Biochemist: How does a small helical protein grip a surface where exposed tryptophans, leucines and prolines lie beside charged arginines?

Structural biologist: It has to cover the greasy parts while leaving polar groups with partners. Our target is a peptidase C39-like domain-containing protein from Nocardioides. Structures and outcomes here all come from prediction, with no assay behind them.

Biochemist: The target sequence is: MNPWDQPLRQPNQQTCGAAVLVVARMLNDPAYRDRVATVDDFRDETLAMHRRTTSGVDVLGRLQLPWPRALGTPPWAVANQMTGSSGAQGATYAPHLVTPWRRTDALEQIKSAADAGHVVPLFVGSRWLPRHVVLVLDADLTVYDPARGVRDRIEPDRFVEGDVSVSGWSRPWFTVLPD

The starting minibinder, our first parent, is: NAAELLAEQYRILFALLRIAFEKEAEDDDDDENLGIALKIAMFNNMQTMQRLREELEEEERRRRR

This is the structural model for those sequences.
Amino acid sequence: MNPWDQPLRQPNQQTCGAAVLVVARMLNDPAYRDRVATVDDFRDETLAMHRRTTSGVDVLGRLQLPWPRALGTPPWAVANQMTGSSGAQGATYAPHLVTPWRRTDALEQIKSAADAGHVVPLFVGSRWLPRHVVLVLDADLTVYDPARGVRDRIEPDRFVEGDVSVSGWSRPWFTVLPD
Amino acid sequence: NAAELLAEQYRILFALLRIAFEKEAEDDDDDENLGIALKIAMFNNMQTMQRLREELEEEERRRRR
Repeated sequence: MNPWDQPLRQPNQQTCGAAVLVVARMLNDPAYRDRVATVDDFRDETLAMHRRTTSGVDVLGRLQLPWPRALGTPPWAVANQMTGSSGAQGATYAPHLVTPWRRTDALEQIKSAADAGHVVPLFVGSRWLPRHVVLVLDADLTVYDPARGVRDRIEPDRFVEGDVSVSGWSRPWFTVLPD
Repeated sequence: NAAELLAEQYRILFALLRIAFEKEAEDDDDDENLGIALKIAMFNNMQTMQRLREELEEEERRRRR
């Protein structure tokens, strides 16, 4: 289905990263987008993605779970899934930290990736914690916000100031960029 | 030994997160530098864990030959 014809909301507060990954795959893979035919299909895909990205930590059978469930999908799991779903683009994604002195550079990197046709997961949160994930869709900072299931816009100046105002979160934390 | 090092990194990450959750609940505006330090420490810890996971996966591939 077209992801913009109806809200595609995250099933719960822990699945924002998973919802971003499902939408990113729908945008990168038309055959997959056609298989996600209904909102119920999207919900099922998002829950499956969440299990896949949070259970991979237990694959070795001896590792502690490194990421609290309250924070959802960790940034390296997001990067791994974006790399695997980049399709014909063949991009390798990696997470990057956004500190106050790197915000301008991070913004330019997002715009450059978007201009090259990539979508970019962006972690946002409070001063203390990464709390939410959105998907940057273009160089104008149109984003998919899974909390509302719809598109929104980040003002570039607010990004640089550390005040992005997305679903009540102000601080950019991580960008997940094609390298 | 990479598994033991990874478990230690998980303990460190949870300790950093516990501090961050407590600070967020306090809504304390006076600790901007601590917030930045915690963010950097968490990211460095996550990068170390990713490297250790890659080492464990490589070790497992070698054992299966």

Take binder edits Glu24Met, Glu32Asp and Leu38Lys. Glu24 hydrogen-bonds to the target's Ser126 and pairs with Arg131, Glu32 pairs with Arg127 and Arg171, and Leu38 rests on Trp128. Stronger or weaker?

Structural biologist: Far weaker, the prediction says, with no reliable pose. Losing Glu24's charge may matter, but the edits aren't separated.

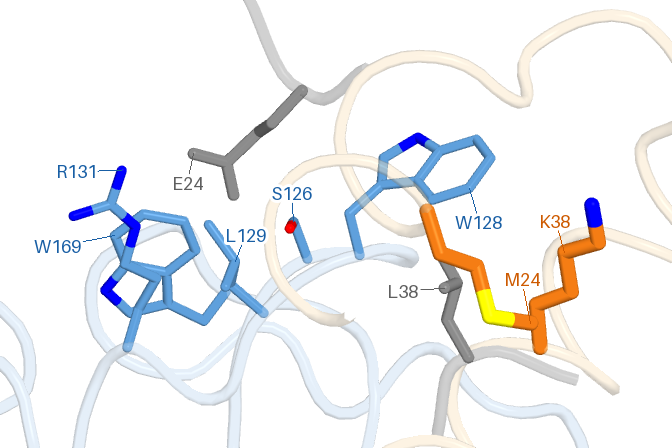
Glu24Met and Leu38Lys overlaid on the parent's pose near Ser126, Trp128 and Arg131, with old side chains gray, new ones orange and target residues blue. Here and below, any dashes link polar atoms that lie close in one sampled model; the discussion ignores those that don't recur across predictions.

Biochemist: In the second helix, Lys39 lies against the target's Leu97 and Trp173 and hydrogen-bonds to the backbone of Val98 and Pro172. Does Lys39Tyr beat the parent?

Structural biologist: No, it's predicted to be far poorer and finds no convincing placement. A rigid ring probably can't replace a slender chain delivering an amine to backbone carbonyls.

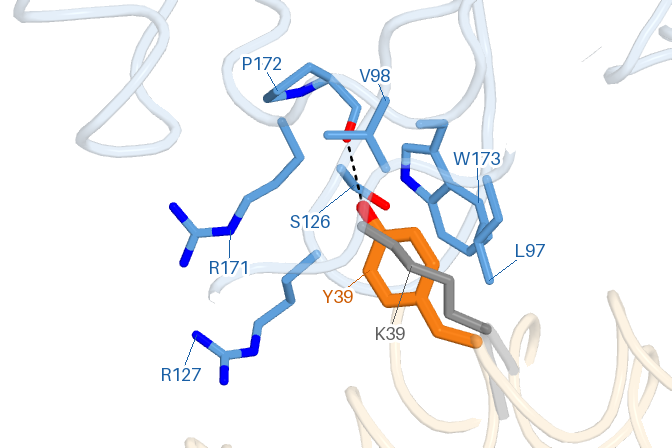
Lys39Tyr near target Leu97, Val98, Pro172 and Trp173.

Biochemist: Gly35, in that helix, only grazes the target's Arg127 and Trp128. Is Gly35Ala favourable?

Structural biologist: Favourable, as modelled, and it becomes the parent. The methyl packs against both, plausibly filling a gap while steadying the helix.

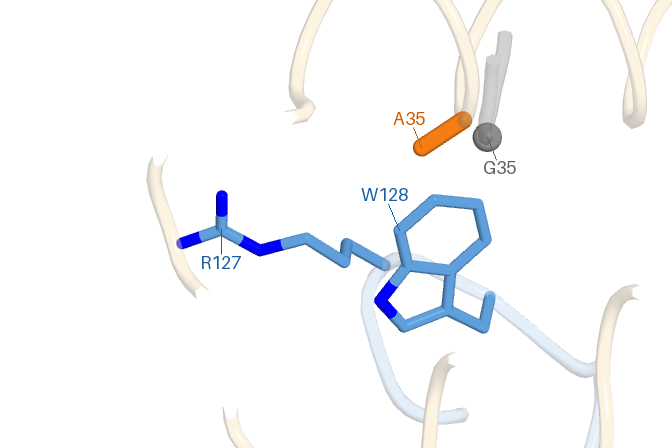
Gly35Ala beside target Arg127 and Trp128.

Biochemist: What about Asp29Gly, Phe43Trp and Gln50Met? In the loop, Asp29's backbone bonds to the target's Arg127; Phe43 covers Pro95, His96, Leu97 and Phe174; Gln50 meets Leu65 and Trp76.

Structural biologist: Predicted binding seems equivalent, so the parent stays. Gly29 keeps the bond, which needs no side chain, and Trp43 covers the same patch. Met50 merely brushes Trp76.

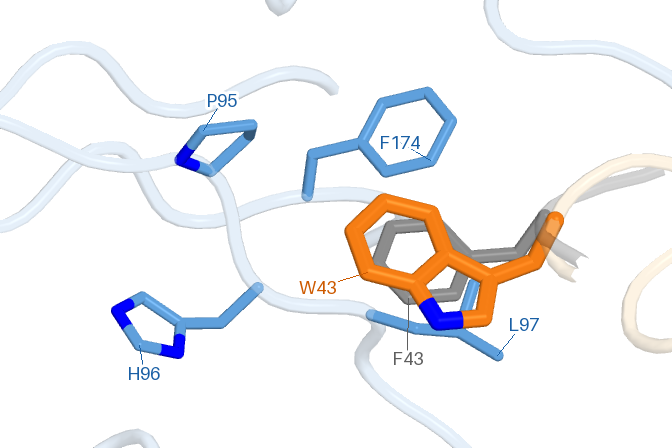
Phe43Trp against target Pro95, His96, Leu97 and Phe174.

Biochemist: Is Phe43Trp with Lys23Ala and Arg53Lys better? Lys23 touches the target's Trp128, and Arg53 spans Leu63, Gln64 and Leu65.

Structural biologist: No, they're on par in the model. Ala23 and Trp43 keep their partners, while Lys53 loses only Gln64, suggesting these sites are tolerant.

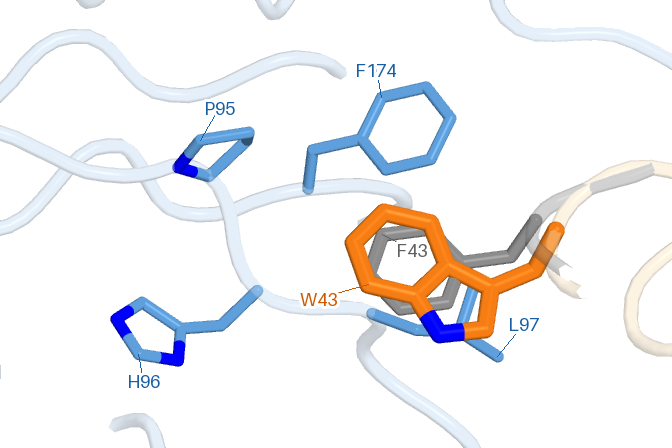
Phe43Trp with target residues Pro95 to Leu97 and Phe174.

Biochemist: How do Phe21Met, Leu38Met, Met49Gln and Arg53Leu fare? On the target, Phe21 touches Leu71, Leu129 and Arg131, Leu38 touches Trp128, Met49 touches Leu65, and Arg53 spans Leu63 to Leu65.

Structural biologist: They look neutral for predicted binding. Met21 keeps only Leu129, Met38 holds Trp128, and positions 49 and 53 let go. The lost contacts may be peripheral.

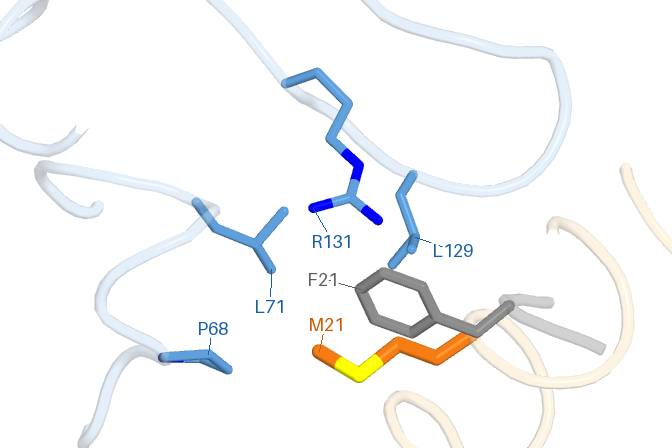
Phe21Met near target Leu71, Leu129 and Arg131.

Biochemist: Now Phe21Val, Asp31Ser, Gln50Phe and Arg53Ile. Loop residue Asp31 touches the target's Trp128; the others have the partners described. Stronger or weaker?

Structural biologist: Neither, by prediction. Val21 retains Leu129, Ser31 Trp128, Phe50 Trp76, and Ile53 all the arginine's partners. Position 53 apparently needs no charge.

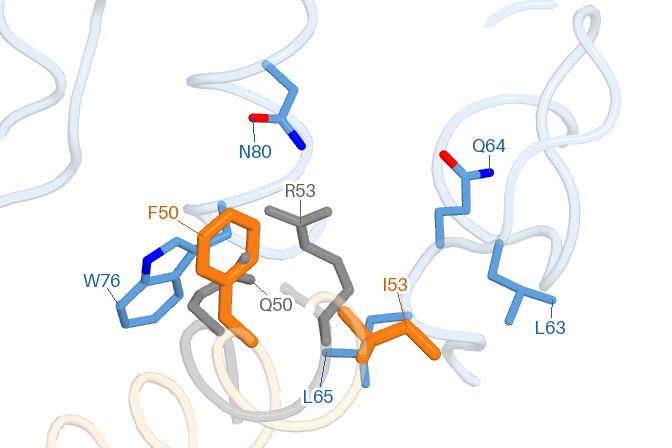
Arg53Ile and Gln50Phe near target Leu63, Gln64, Leu65 and Trp76.

Biochemist: Do Glu24Lys, Asp31Leu, Ala35Ser and Gln50Asn improve on the parent? These positions face the target's Arg131, Trp128, Arg127 and Trp76, respectively.

Structural biologist: No, the design is expected to be much poorer, and its pose is uncertain. Lysine could repel Arg131, and both designs lacking Glu24's acid fall badly, though each carries other edits.

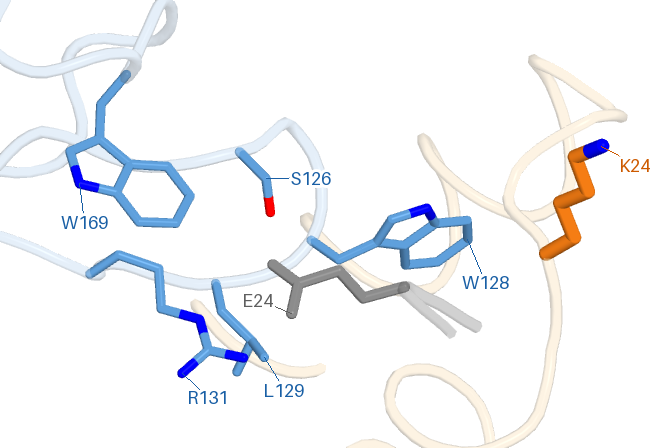
Glu24Lys overlaid on the parent's pose near target Ser126, Trp128 and Arg131.

Biochemist: Are Lys23Glu, Lys39Glu, Arg53Lys and Leu56Met favourable? Lys23 touches the target's Trp128, Lys39 bonds to its backbone, Arg53 spans Leu63 to Leu65, and Leu56 skims Leu63.

Structural biologist: Strongly unfavourable, as computed, with no trustworthy complex. I suspect Lys39Glu most, since a carboxylate cannot donate hydrogen bonds to carbonyls.

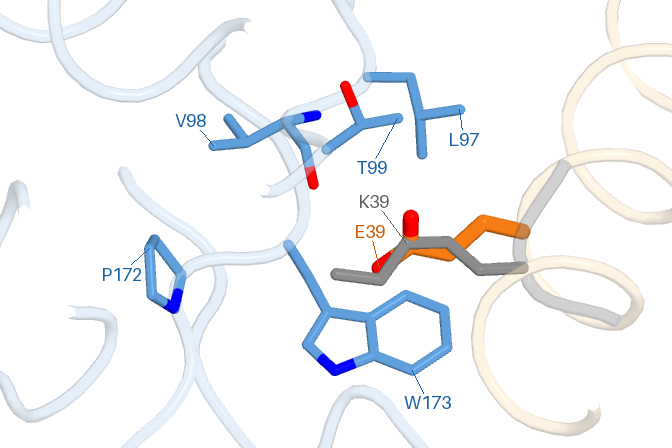
Lys39Glu overlaid on the parent's pose near target Val98, Pro172 and Trp173.

Biochemist: Consider Ala20Gly, Asp31Gly and Phe43Trp. Ala20 touches the target's Trp128 and Leu129, Asp31 touches Trp128, and Phe43 covers the Phe174 patch. Stronger or weaker?

Structural biologist: Stronger, the model suggests, giving a new parent. Both glycines make scant contact, Trp43 keeps the patch, and binder Asp28 gains a backbone bond to the target's Arg127. Trp43 appeared in neutral designs too, so loop rearrangement may contribute, but no edit is isolated.

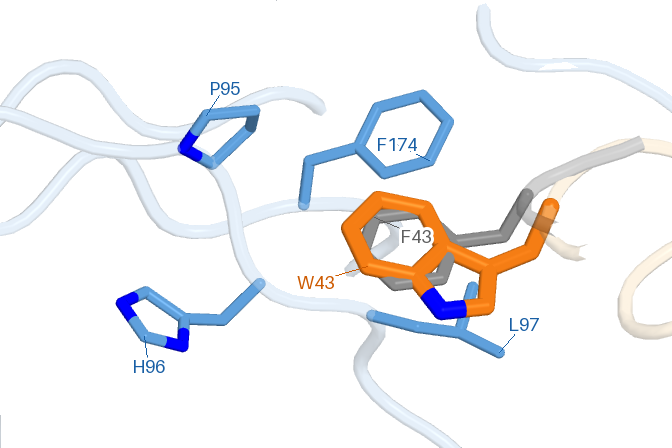
Phe43Trp beside target Pro95, His96, Leu97 and Phe174.

Biochemist: Is a design with Gly20Leu, Lys39Leu and Arg53Gly better? Gly20 grazes the target's Trp128 and Leu129, Lys39 bonds to Val98 and Pro172, and Arg53 spans Leu63 to Leu65.

Structural biologist: No, far poorer in prediction, without a dependable pose. Leu39 offers grease but no amine; crowding at position 20 could also contribute.

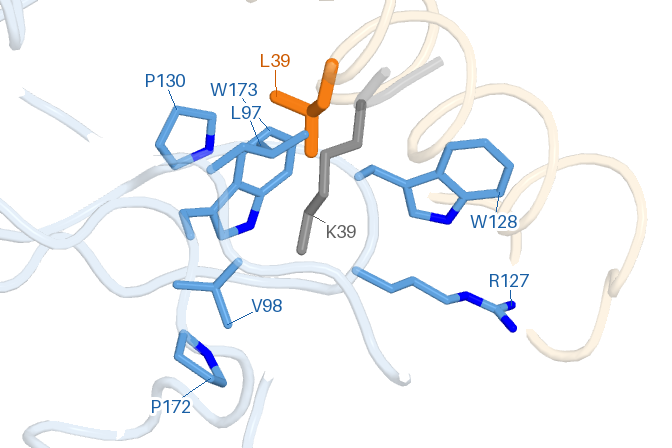
Lys39Leu overlaid on the parent's pose near target Leu97, Val98, Pro172 and Trp173.

Biochemist: Leu56, late in the second helix, hardly reaches the target's Leu63. Is Leu56Ile favourable?

Structural biologist: It looks neutral computationally and isn't kept. Isoleucine does settle against Leu63, but packing at this edge seemingly adds little.

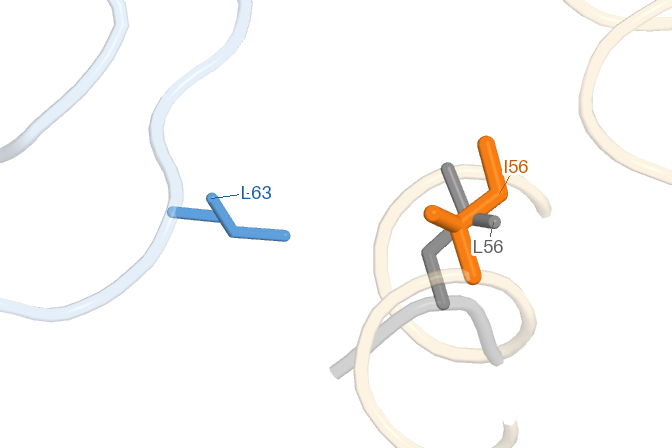
Leu56Ile beside target Leu63.

Biochemist: And Gly31Asp, Glu32Asp and Ala35Gly? Gly31 skims the target's Arg127 and Trp128, Ala35 packs against them, and Glu32 bridges Arg127 and Arg171.

Structural biologist: Weaker, by prediction. Asp32 keeps its salt bridges, but Asp31 and Gly35 scarcely touch the target, Asp28's backbone bond goes, and Leu38 leaves Trp128. Removing the helpful methyl at 35 probably contributes.

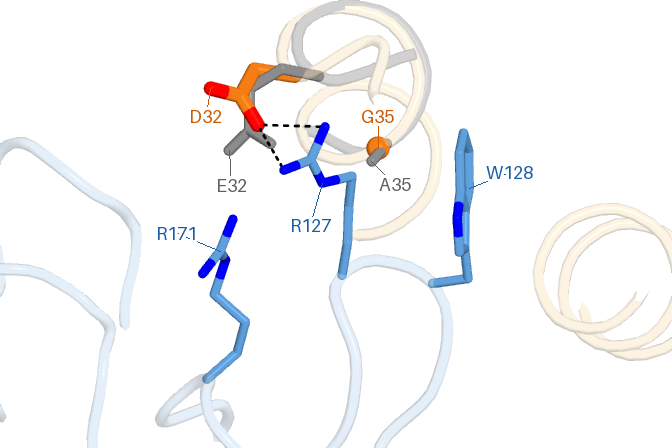
Glu32Asp and Ala35Gly near target Arg127, Trp128 and Arg171.

Biochemist: Do Leu6Ala, Glu32Asp, Leu38Ile and Met42Ile beat the parent? On the target, Leu6 touches Leu65, Glu32 those arginines, Leu38 Trp128, and Met42 Trp173.

Structural biologist: No, the modelled binding is poorer. The isoleucines keep their partners, but Asp32 loses Arg171, and binder Ala6, Tyr10 and Gln50 no longer pack on the target's Leu65. Shorter reach at 6 or 32 could explain it.

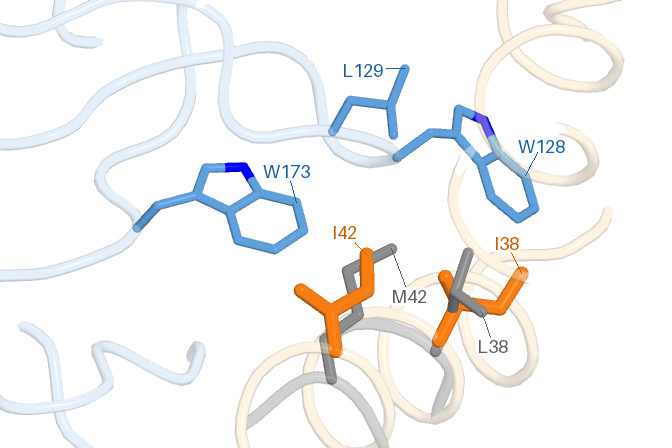
Met42Ile and Leu38Ile near target Trp128, Leu129 and Trp173.

Biochemist: Glu54, on the second helix, has no lasting target contact. Is Glu54Asp favourable or unfavourable?

Structural biologist: Neither, as predicted. Aspartate also stays clear of the target, which is presumably why little changes.

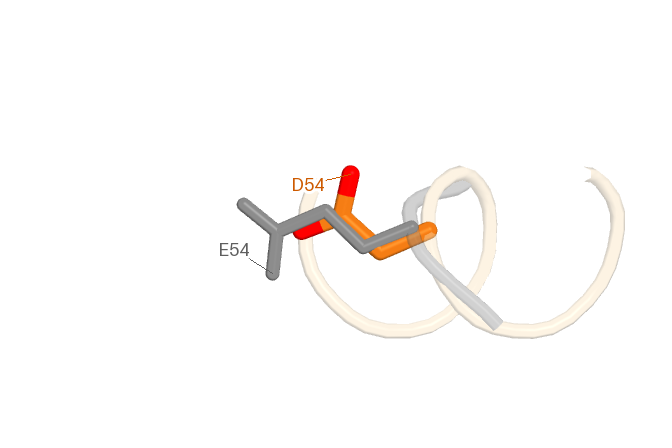
Glu54Asp, with no target residue close enough to draw.

Biochemist: Take Phe21Ala, Asp29Gly, Leu34Glu and Glu60Ile. Phe21 now touches the target's Leu129, Asp29 grazes Arg127, Leu34 rests on Trp128, and Glu60 has no steady partner. Stronger or weaker?

Structural biologist: Stronger, it seems from the model, so this becomes the parent. Gly29 takes over Asp28's backbone bond to Arg127, and Glu34 still meets Trp128. Ala21 barely reaches Leu129, and Ile60 stays free. These contacts don't explain the gain.

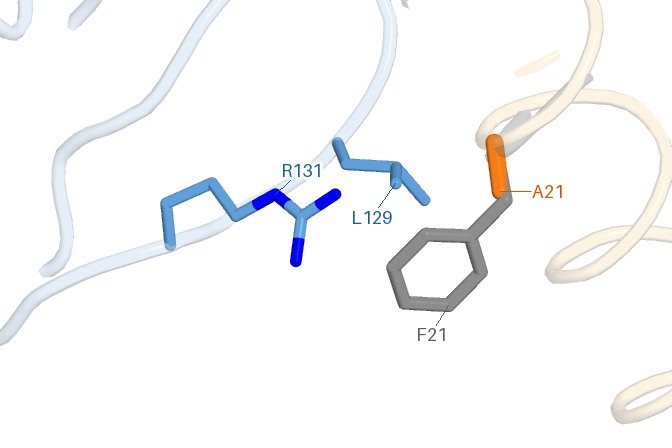
Phe21Ala near target Leu129 and Arg131.

Biochemist: Is a design with Lys39Ala, Glu55Met and Arg65Gln better? Only Lys39 steadily engages the target, at Leu97, Val98, Pro172 and Trp173.

Structural biologist: No, it's predicted to be far poorer, with no credible pose. Losing the lysine's amine and reach is the likeliest cause, consistent with every replacement there.

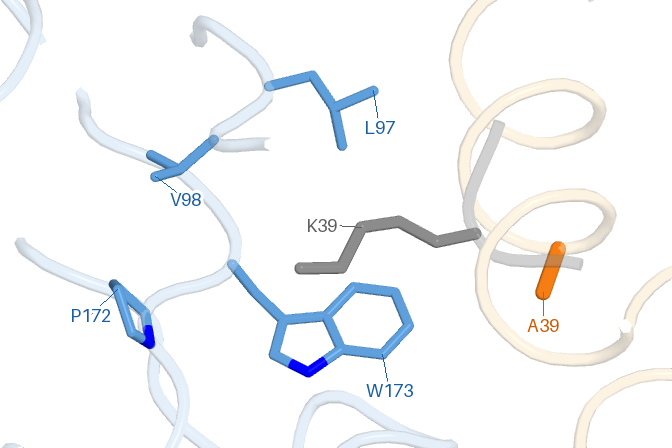
Lys39Ala overlaid on the parent's pose near target Leu97, Val98, Pro172 and Trp173.

Biochemist: Which design comes out best overall?

Structural biologist: The current parent, carrying Ala20Gly, Phe21Ala, Asp29Gly, Asp31Gly, Leu34Glu, Gly35Ala, Phe43Trp and Glu60Ile. It is predicted to bind far better than the start, with a confidently modelled interface.

Its sequence is: NAAELLAEQYRILFALLRIGAEKEAEDDGDGENEAIALKIAMWNNMQTMQRLREELEEEIRRRRR

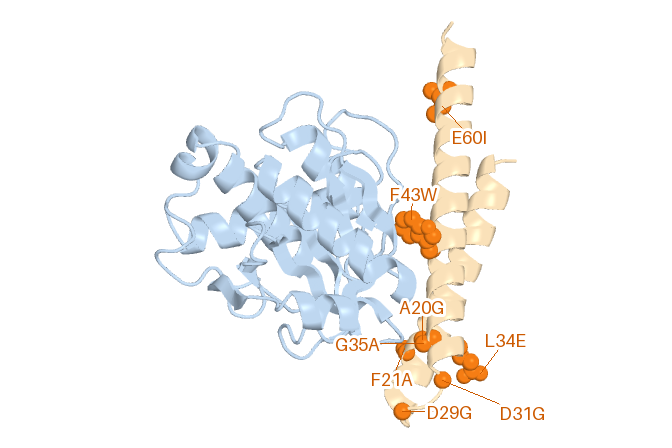
The final complex, target pale blue and binder pale orange, with side chains changed from the start as orange spheres.

Biochemist: So what does this target want from a binder?

Structural biologist: The predictions most clearly favour lysine at 39, bonding to the target's Val98 and Pro172 backbone, and alanine over glycine at 35, against Arg127 and Trp128. With less certainty, they favour glutamates at 24 and 32 facing the target's arginines, and a glycine-containing loop near Arg127.

Around these, the favoured design spreads hydrophobic side chains: Leu6, Tyr10 and Phe14 along the target's Leu65 to Pro68, Leu38 on Trp128, Met42 on Trp173, and an aromatic at 43 over Leu97 and Phe174. Binder positions 21, 50, 53, 54 and 56 look more forgiving. The predictions argue against replacing Lys39 and, more tentatively, against removing Glu24's charge or shortening Glu32.